# Side-chain swaps in a minibinder against a YchJ family protein

Target, a YchJ family protein from the Alteromonas/Salinimonas group (possibly a single domain): MRCYCCSSLLYADCCEPIVDKHEAASTAEALMRSRFTAYCLQKYQYIVDTYSADERAGLIAEDIAKSAADTRWFALNINETNTAAQTVEFSAFFFEKNKTGKLHETSEFVLENNQWRYRSGTIHNDSGMMKIGRNDPCPCLSNKKFKQCCAQTK

Starting minibinder, 93 residues: QKISFEGLIIILDEKAKNKEGEEVEQRFKVVEPVSIFLINKEVFRRELLKKLREEVKKLVAEEDRKKVMKEFSKEAAKLIEKLKKLFEELEKQ

This is the structural model for those sequences.
């Protein structure tokens, strides 16, 4: 099956080894994609475990599950990676009830014991509820119309 | 008044040890835009806890930070449920 992170790779060749088999992400982008996939799969302990050590303090997966319960993430676009700054700029798309939303974020990552960890993000002000036309290209980058792709999974 | 300009002002009280090791009641004041809550509740929770952690690092001894942040995570969850109910009631009007 195609990976949840919209990388055009199969899940088994992309995020599954990292999320389910505990392989280290080779880049900040790979960690970011794996965290998006974990949100899609409701694997919230993985979200806690992949925060940087100082940002992890006090987080528990159950609390994330409660706040994330109404959200279903369905597409991810990587806008830019900056290896020197250790950042990834992305747009993540979600459904909440009958509405569609976008989170546009530049996320900062760090290496801790040679493993990539998420530190924090800056949210761009074009984030929010939005409309995607039924005949628009699907944001998941499948080259299908939205109505024939991710819109069917609402 | 600040809600109308900069978002929601959130004040949380917690007992913790200060950097001198004394047990004190701490008041944590953060401002979190309501616009982020309207984007996504998990994003709001994340951003609120990030701001609280910055204050905790300034005011709380390292040994107590995990305990304090755990309590703030519980309080954030309660706040989010209250805001969710409030906005649901406003949508019915």
């Amino acid at each position: 099956m195609r990976c949840y992170c919209c990388s055009s790779l199969l899940y088994a060749d992309c995020c599954e080894p990292i999320v389910d088999k505990h392989e280290a992400a080779s880049t900040a982008e790979a960690l970011m994609r794996s965290r998006f996939t974990a949100y899609c799969l409701q694997k919230y302990q993985y979200i806690v475990d992949t925060y940087s050590a100082d940002e992890r303090a006090g987080l528990i997966a159950e609390d994330i599950a409660k706040s994330a319960a109404d959200t279903r993430w369905f597409a991810l676009n990587i806008n830019e990676t900056n290896t020197a700054a250790q950042t990834v700029e992305f747009s993540a798309f979600f459904f909440e009830k009958n509405k569609t939303g976008k989170l546009h974020e530049t996320s900062e990552f760090v290496l801790e014991n040679n493993q990539w960890r998420y530190r924090s993000g800056t949210i761009h002000n074009d984030s929010g509820m939005m409309k995607i036309g039924r005949n628009d290209p699907c944001p998941c980058l499948s080259n299908k119309k939205f109505k024939q792709c991710c819109a069917q999974t609402k | 008044q600040k809600i109308s300009f900069e978002g929601l002002i959130i004040i949380l009280d917690e007992k913790a040890k200060n950097k001198e090791g004394e047990e004190v009641e701490q008041r944590f004041k953060v401002v979190e835009p309501v616009s982020i809550f309207l984007i996504n509740k998990e994003v709001f929770r994340r951003e609120l806890l990030k701001k609280l952690r910055e204050e905790v690092k300034k005011l709380v001894a390292e040994e107590d930070r995990k305990k304090v942040m755990k309590e703030f995570s519980k309080e954030a969850a309660k706040l989010i449920e209250k805001l969710k109910k409030l906005f649901e009631e406003l949508e019915k009007q």

The target site combined helical residues (including Y39, D54, E55, D63 and S67), strand residues (including E96, L103, E105, Y118 and I123) and neighboring loops. The binder met it mainly through helix 2, with further contacts from helix 1, the loop between them and helix 3.

All structures here were computed, and every statement about binding rests on an assessment of those modelled interfaces, with nothing measured. Each step applied a set of binder swaps to the parent sequence, meaning the best design up to that point, and was compared with it.

## Step 1: K41P/S73P

Binder K41, in helix 2, formed a salt bridge with target E96, and S73, in helix 3, hydrogen-bonded to target D63. Replacing both with proline was predicted to weaken binding greatly, and the starting sequence remained the parent.

The variant could not be placed reliably on the target. Proline can supply neither side-chain interaction, and it lacks the backbone NH used in helical hydrogen bonding. Lost contacts and a distorted helix were both plausible causes.

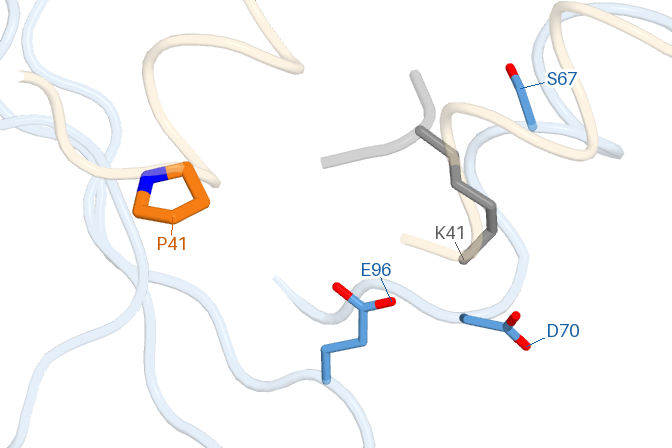
K41P, overlaid on the earlier pose near target S67, D70 and E96, with the old side chain gray, the new one orange and target residues blue. Dashes in these pictures mark polar contacts in a single prediction; the text counts only contacts that most of the models share.

## Step 2: I39G/R45K

Binder I39, in helix 1, rested against target S127 and G128, while R45, in helix 2, lay against target S67. The calculation strongly disfavored the pair of swaps, and neither was kept.

G39 only grazed target F94, E96 and M129, and K45 hydrogen-bonded to the backbone of target D63. Binder N40 and V43 gained packing with target F94 and W73, respectively, but the hydrogen bonds from N40 to target T71 and from E42 to target Y39 disappeared. Glycine removes a hydrophobic side chain and loosens helices, which may have shifted this region, although the lysine could also have contributed.

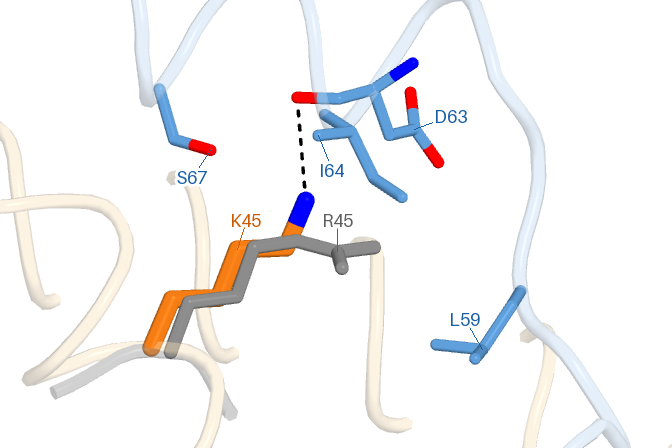
R45K beside target L59, D63, I64 and S67.

## Step 3: K41L/R45M/R53L

Three basic residues of helix 2 became hydrophobic. K41 had paired with target E96 and R45 had contacted target S67. R53 had formed a salt bridge with target E55 and hydrogen bonds to the backbone of D54, E55 and A57. Predicted binding was far weaker, so the parent stood.

No dependable arrangement of the complex emerged. Leucine and methionine cannot pair with carboxylates or donate side-chain hydrogen bonds, so they probably suited this acidic surface poorly. The loss could not be assigned to one swap.

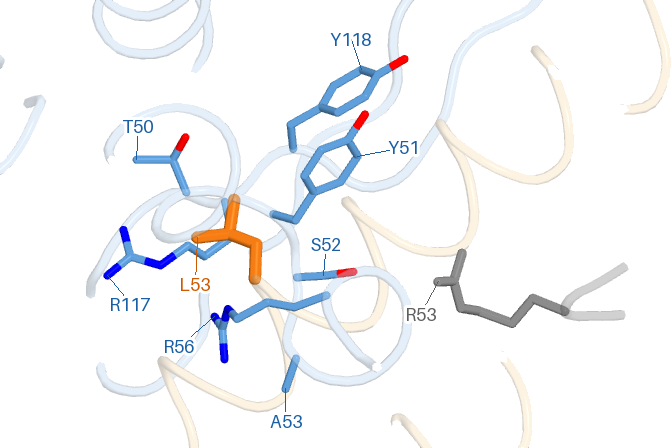
R53L, overlaid on the earlier pose near target Y51, S52, R56 and Y118.

## Step 4: E25L/K66Q

Binder E25, in strand 2, had no persistent contact with the target, and binder K66, in helix 3, only brushed target A57 and G58. The swaps were predicted to strengthen binding, and the variant became the parent sequence.

Q66 settled against target A57 and hydrogen-bonded to the backbone of G58, while L25 stayed off the interface. Binder N40 gained packing with target F94 and M69 with target A57, though R53 lost its bond to the target D54 backbone. A side chain shorter than lysine may have fitted this target loop better, but its effect was not separated from that of E25L.

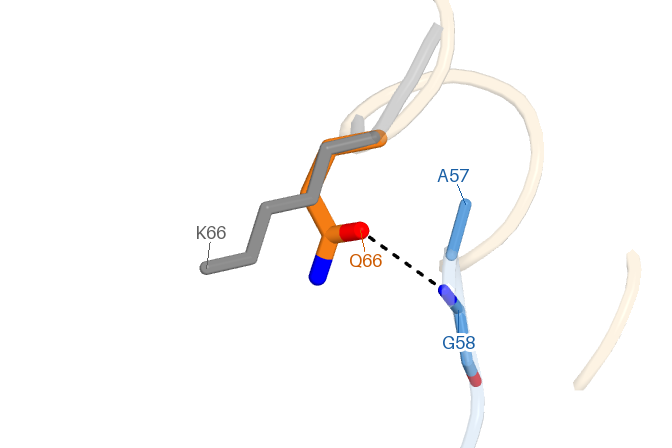
K66Q beside target A57 and G58.

## Step 5: I39V/R53E/I80E

Binder I39 contacted target S127 and G128, R53 engaged target E55 and the nearby backbone, and I80, in helix 3, lightly touched target S67. Together, these swaps were predicted to destabilize the complex severely and were discarded.

The calculation found no convincing binding position. R53E would put a negative charge beside target D54 and E55, making repulsion a likely explanation. I80E also placed a charge where a hydrophobic residue had been, and neither change was tested alone.

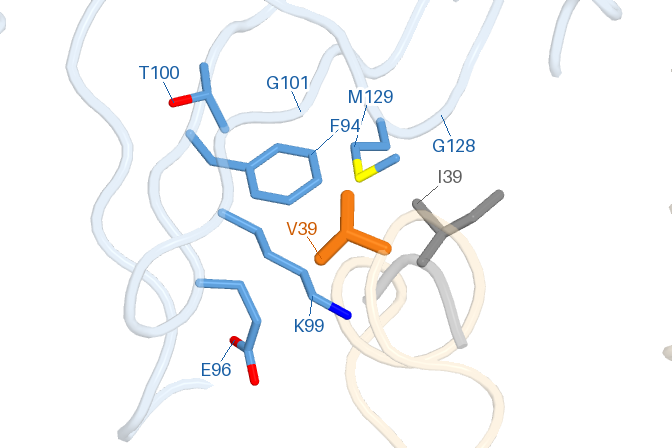
I39V near target F94, E96, G128 and M129.

## Step 6: I39V/R45I/K84H

In the parent, I39 lay against target S127 and G128. R45 contacted target I64 and S67 and hydrogen-bonded to the latter, and K84, in helix 3, paired with target D70. Predicted binding was essentially unchanged, and the parent was retained.

V39 contacted target F94, L103 and S127, I45 stayed against target S67, and H84 bonded to the backbone of target K66. Binder F37 reached target I123 and N125. K41 exchanged its salt bridge with target E96 for packing against D70, while N40 and E42 lost their bonds to target T71 and Y39. Gains apparently offset losses. Arginine was therefore not essential at position 45, and I39V was unlikely to explain step 5 by itself.

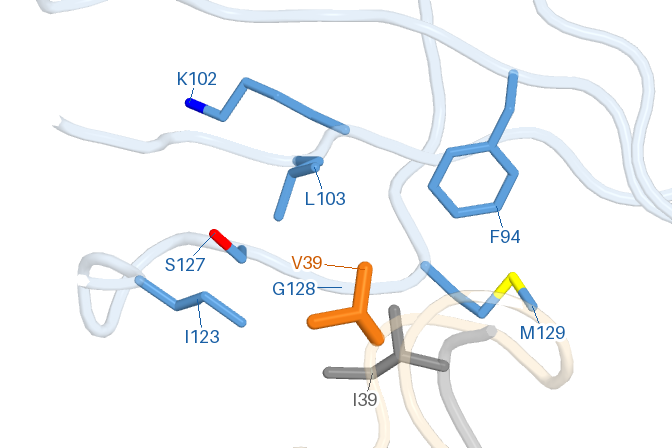
I39V among target F94, L103, I123, S127 and G128.

## Step 7: R45E/K57M/K70R

Binder R45 contacted target I64 and S67. K57, in helix 2, paired with target E55 and bonded to the D54 backbone, and K70, in helix 3, skimmed target G58. This combination was heavily disfavored by the calculation and was dropped.

The variant had no trustworthy docked structure. Glutamate at 45 would sit near target D63, and methionine at 57 could not maintain the salt bridge. Both plausibly worsened the charge match, although the conservative K70R could not be ruled out.

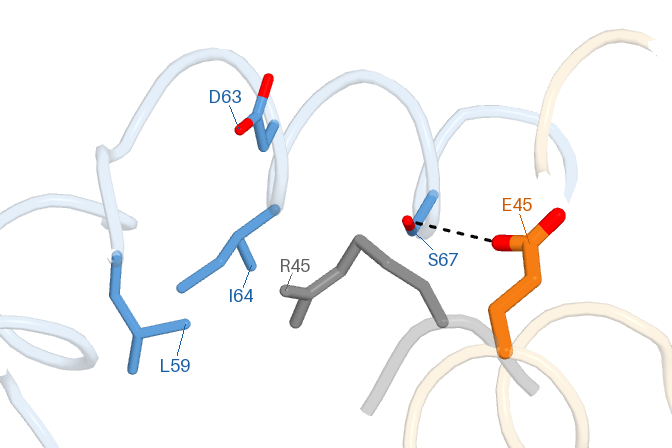
R45E near target L59, D63, I64 and S67.

## Step 8: I39L/E71I/L86I

Binder I39 sat against target S127 and G128, whereas E71 and L86, both in helix 3, made no lasting target contacts. Predicted binding was stronger with these swaps, and all three were carried forward.

L39 kept the loop contacts and added target F94. Nearby, binder I36 gained packing with target I123, although Q66 lost its packing with target A57. Leucine branches farther from the backbone than isoleucine and favors helices, which may have helped it reach the aromatic ring. I71 and I86 remained off the interface, but indirect contributions were possible.

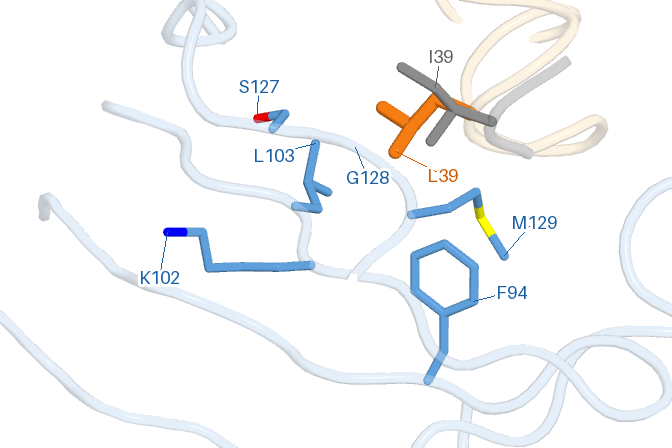
I39L among target F94, L103, S127, G128 and M129.

## Step 9: I10V/L49M/Q66E

Binder I10, in strand 1, lay outside the interface. L49, in helix 2, had marginal contact with target L59, as did Q66 with target A57 and G58. The calculation showed no clear preference, so the parent was kept.

V10 stayed out of contact and M49 only grazed target G58. E66 lay against target A57 and hydrogen-bonded to the G58 backbone, much as glutamine had in step 4. These peripheral contacts brought no evident net benefit.

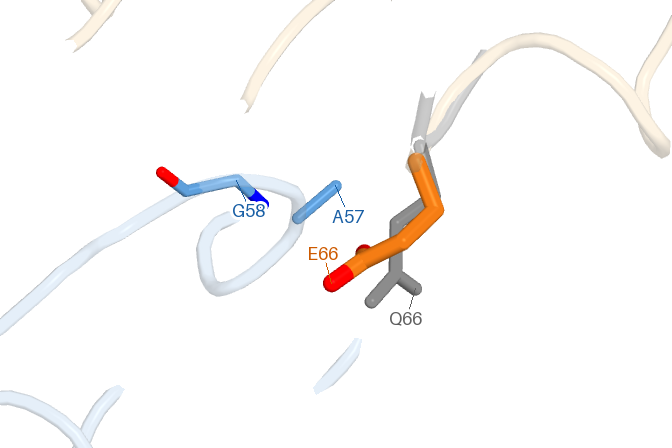
Q66E beside target A57 and G58.

## Step 10: S4T/E42V

Binder S4 occupied a loop outside the interface. E42, in helix 2, hydrogen-bonded to target Y39 and S67 and nestled among Y39, I64, S67 and A68. The swaps were predicted to weaken binding and were not adopted.

V42 retained only packing with target Y39 and A68, and T4 made no regular contact. Binder N40 lost its bond to target T71, and K57 its salt bridge with target D54, while N40 and R45 gained contacts with target W73 and D63, respectively. Valine lacks glutamate's reach and cannot accept bonds from the target's hydroxyl groups, making E42V the likelier cause.

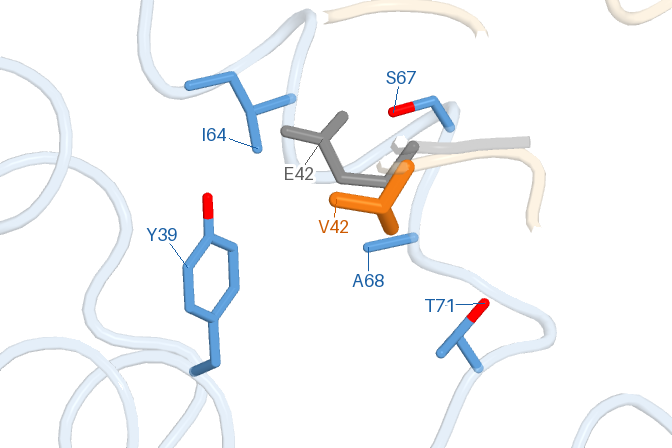
E42V among target Y39, I64, S67, A68 and T71.

## Step 11: E42R/E47R/K57Q

All three positions were in helix 2. E42 bonded to target Y39 and S67, E47 lay against target I123, and K57 paired with target D54 and E55. The variant was predicted to destabilize the complex markedly, leaving the parent in place.

Its position on the target was too uncertain to assign contacts. Arginine at 42 would replace a hydrogen-bond acceptor with a bulkier donor, and glutamine at 57 would forfeit the salt bridges. Although the binder became more positive overall, the placement of charges appeared to matter more than their sum.

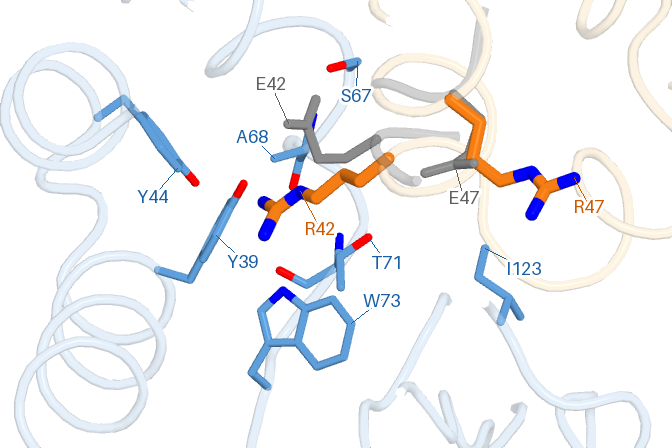
E42R and E47R, overlaid on the earlier pose near target Y39, S67, W73 and I123.

## Step 12: L8I/D13E

Binder L8 and D13, both in strand 1, had no sustained contact with the target. Swapping them left predicted binding about level, and the parent did not change.

Neither new residue joined the interface. Each kept the chemical character of the original, consistent with the neutral result.

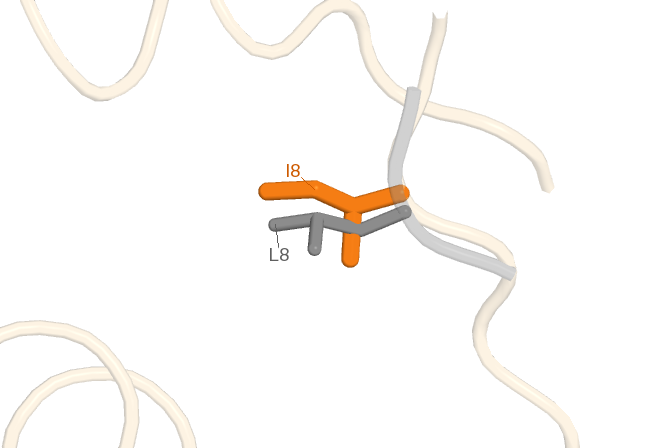
L8I, with no target residue near enough to draw.

## Step 13: I11T/A77V

Neither I11, in binder strand 1, nor A77, in helix 3, touched the target consistently. The calculation favored the variant, which became the new parent sequence.

V77 now lay against target D63 and K66, while T11 remained outside the interface. Binder K70 gained packing with target I60, although E42 lost packing with target S67 and M69 with target A57. Valine's extra methyl groups probably filled a gap beside the target helix, where even charged residues offer nonpolar carbon atoms. A contribution from I11T remained possible.

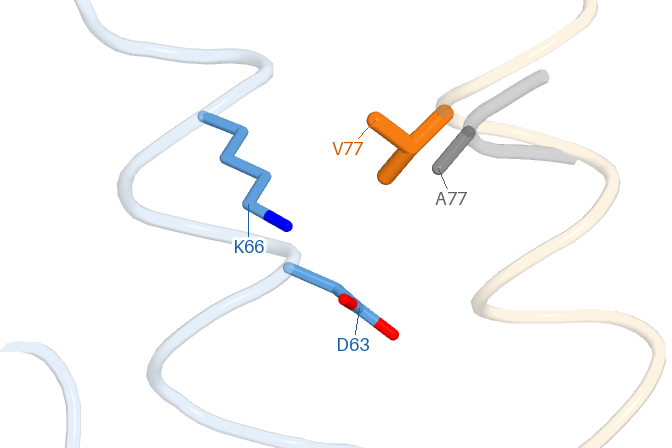
A77V beside target D63 and K66.

## Step 14: K19L/V24E

Binder K19, in a loop, and V24, in strand 2, both lay clear of the interface. Predicted binding was weaker after the swaps, which were set aside.

Neither L19 nor E24 engaged the target, so the contacts did not explain the decline. An effect on the binder's own fold was conceivable.

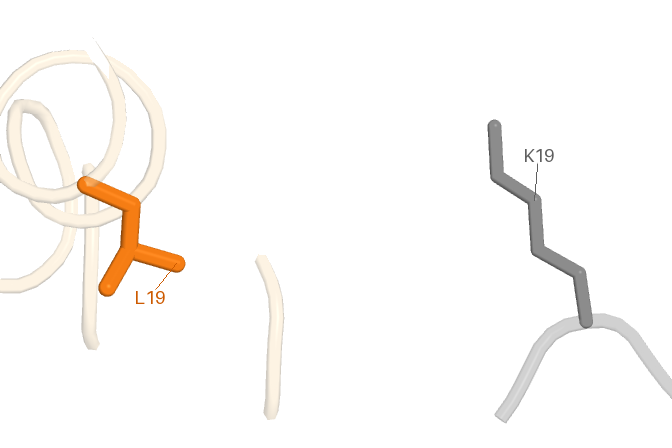
K19L, with the old binder overlaid on the new pose and no target residue near enough to draw.

## Step 15: E20K/Q66E

Binder E20 sat in a loop off the interface, and Q66 made glancing contact with target G58. The pair was predicted to leave binding much the same and was not kept.

K20 stayed out of contact, while E66 again met target A57 and bonded to the G58 backbone. Binder M69 regained target A57, and K57 traded its salt bridge with target D54 for a backbone hydrogen bond. As in step 9, glutamate appeared tolerated at 66 without offering an advantage.

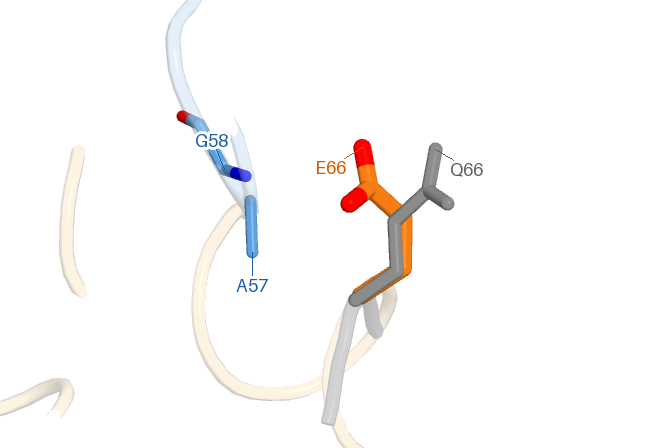
Q66E next to target A57 and G58.

## The resulting design

The best design came from step 13 and carried I11T/E25L/I39L/K66Q/E71I/A77V/L86I. Its predicted binding was far stronger than that of the starting design, and its interface was modelled with confidence.

Final sequence: QKISFEGLIITLDEKAKNKEGEEVLQRFKVVEPVSIFLLNKEVFRRELLKKLREEVKKLVAEEDRQKVMKIFSKEAVKLIEKLKKIFEELEKQ

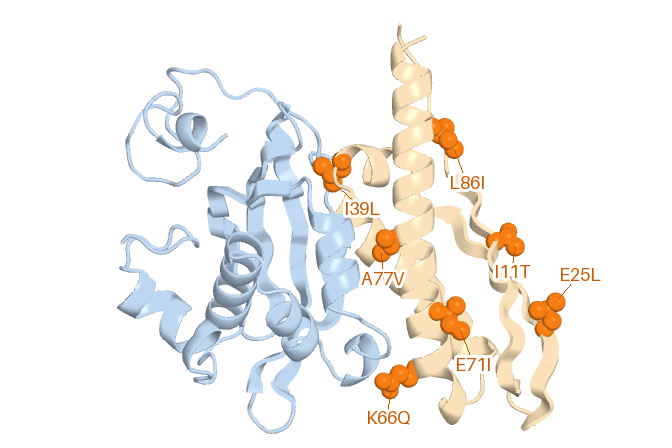
The whole final complex, with the target pale blue, the binder pale orange and side chains that differ from the start as orange spheres.

## What the predictions favor

The predictions favored keeping the polar face of binder helix 2. E42 accepted hydrogen bonds from target Y39 and S67, while R53 and K57 supplied positive charge to target D54 and E55, with R53 also bonding to the backbone. Every variant that replaced one of these three was disfavored, though always alongside other swaps. R46, which bonded to target E105 and Y118, and K50, which bonded to the target G121 backbone, were never varied. The salt bridges from K41 to target E96 and from K84 to target D70 persisted in the best design but appeared more replaceable, as did R45, where isoleucine was tolerated in one combination.

Around this face, the favored designs added hydrophobic packing. Leucine at binder position 39 met target F94, S127 and G128, supported by I36 and V43 against target I123 and L103. Valine at 77 met target D63 and K66, near the hydrogen bond from binder S73 to target D63. At binder position 66, glutamine and glutamate served about equally.

The calculations argued against combinations that put proline or glycine into the contacting helices, removed the hydrogen-bond acceptor at 42, or left neutral or acidic side chains at 53 and 57 facing the target's carboxylates. Swaps away from the interface could also weaken predicted binding, so those positions could not be assumed free to change.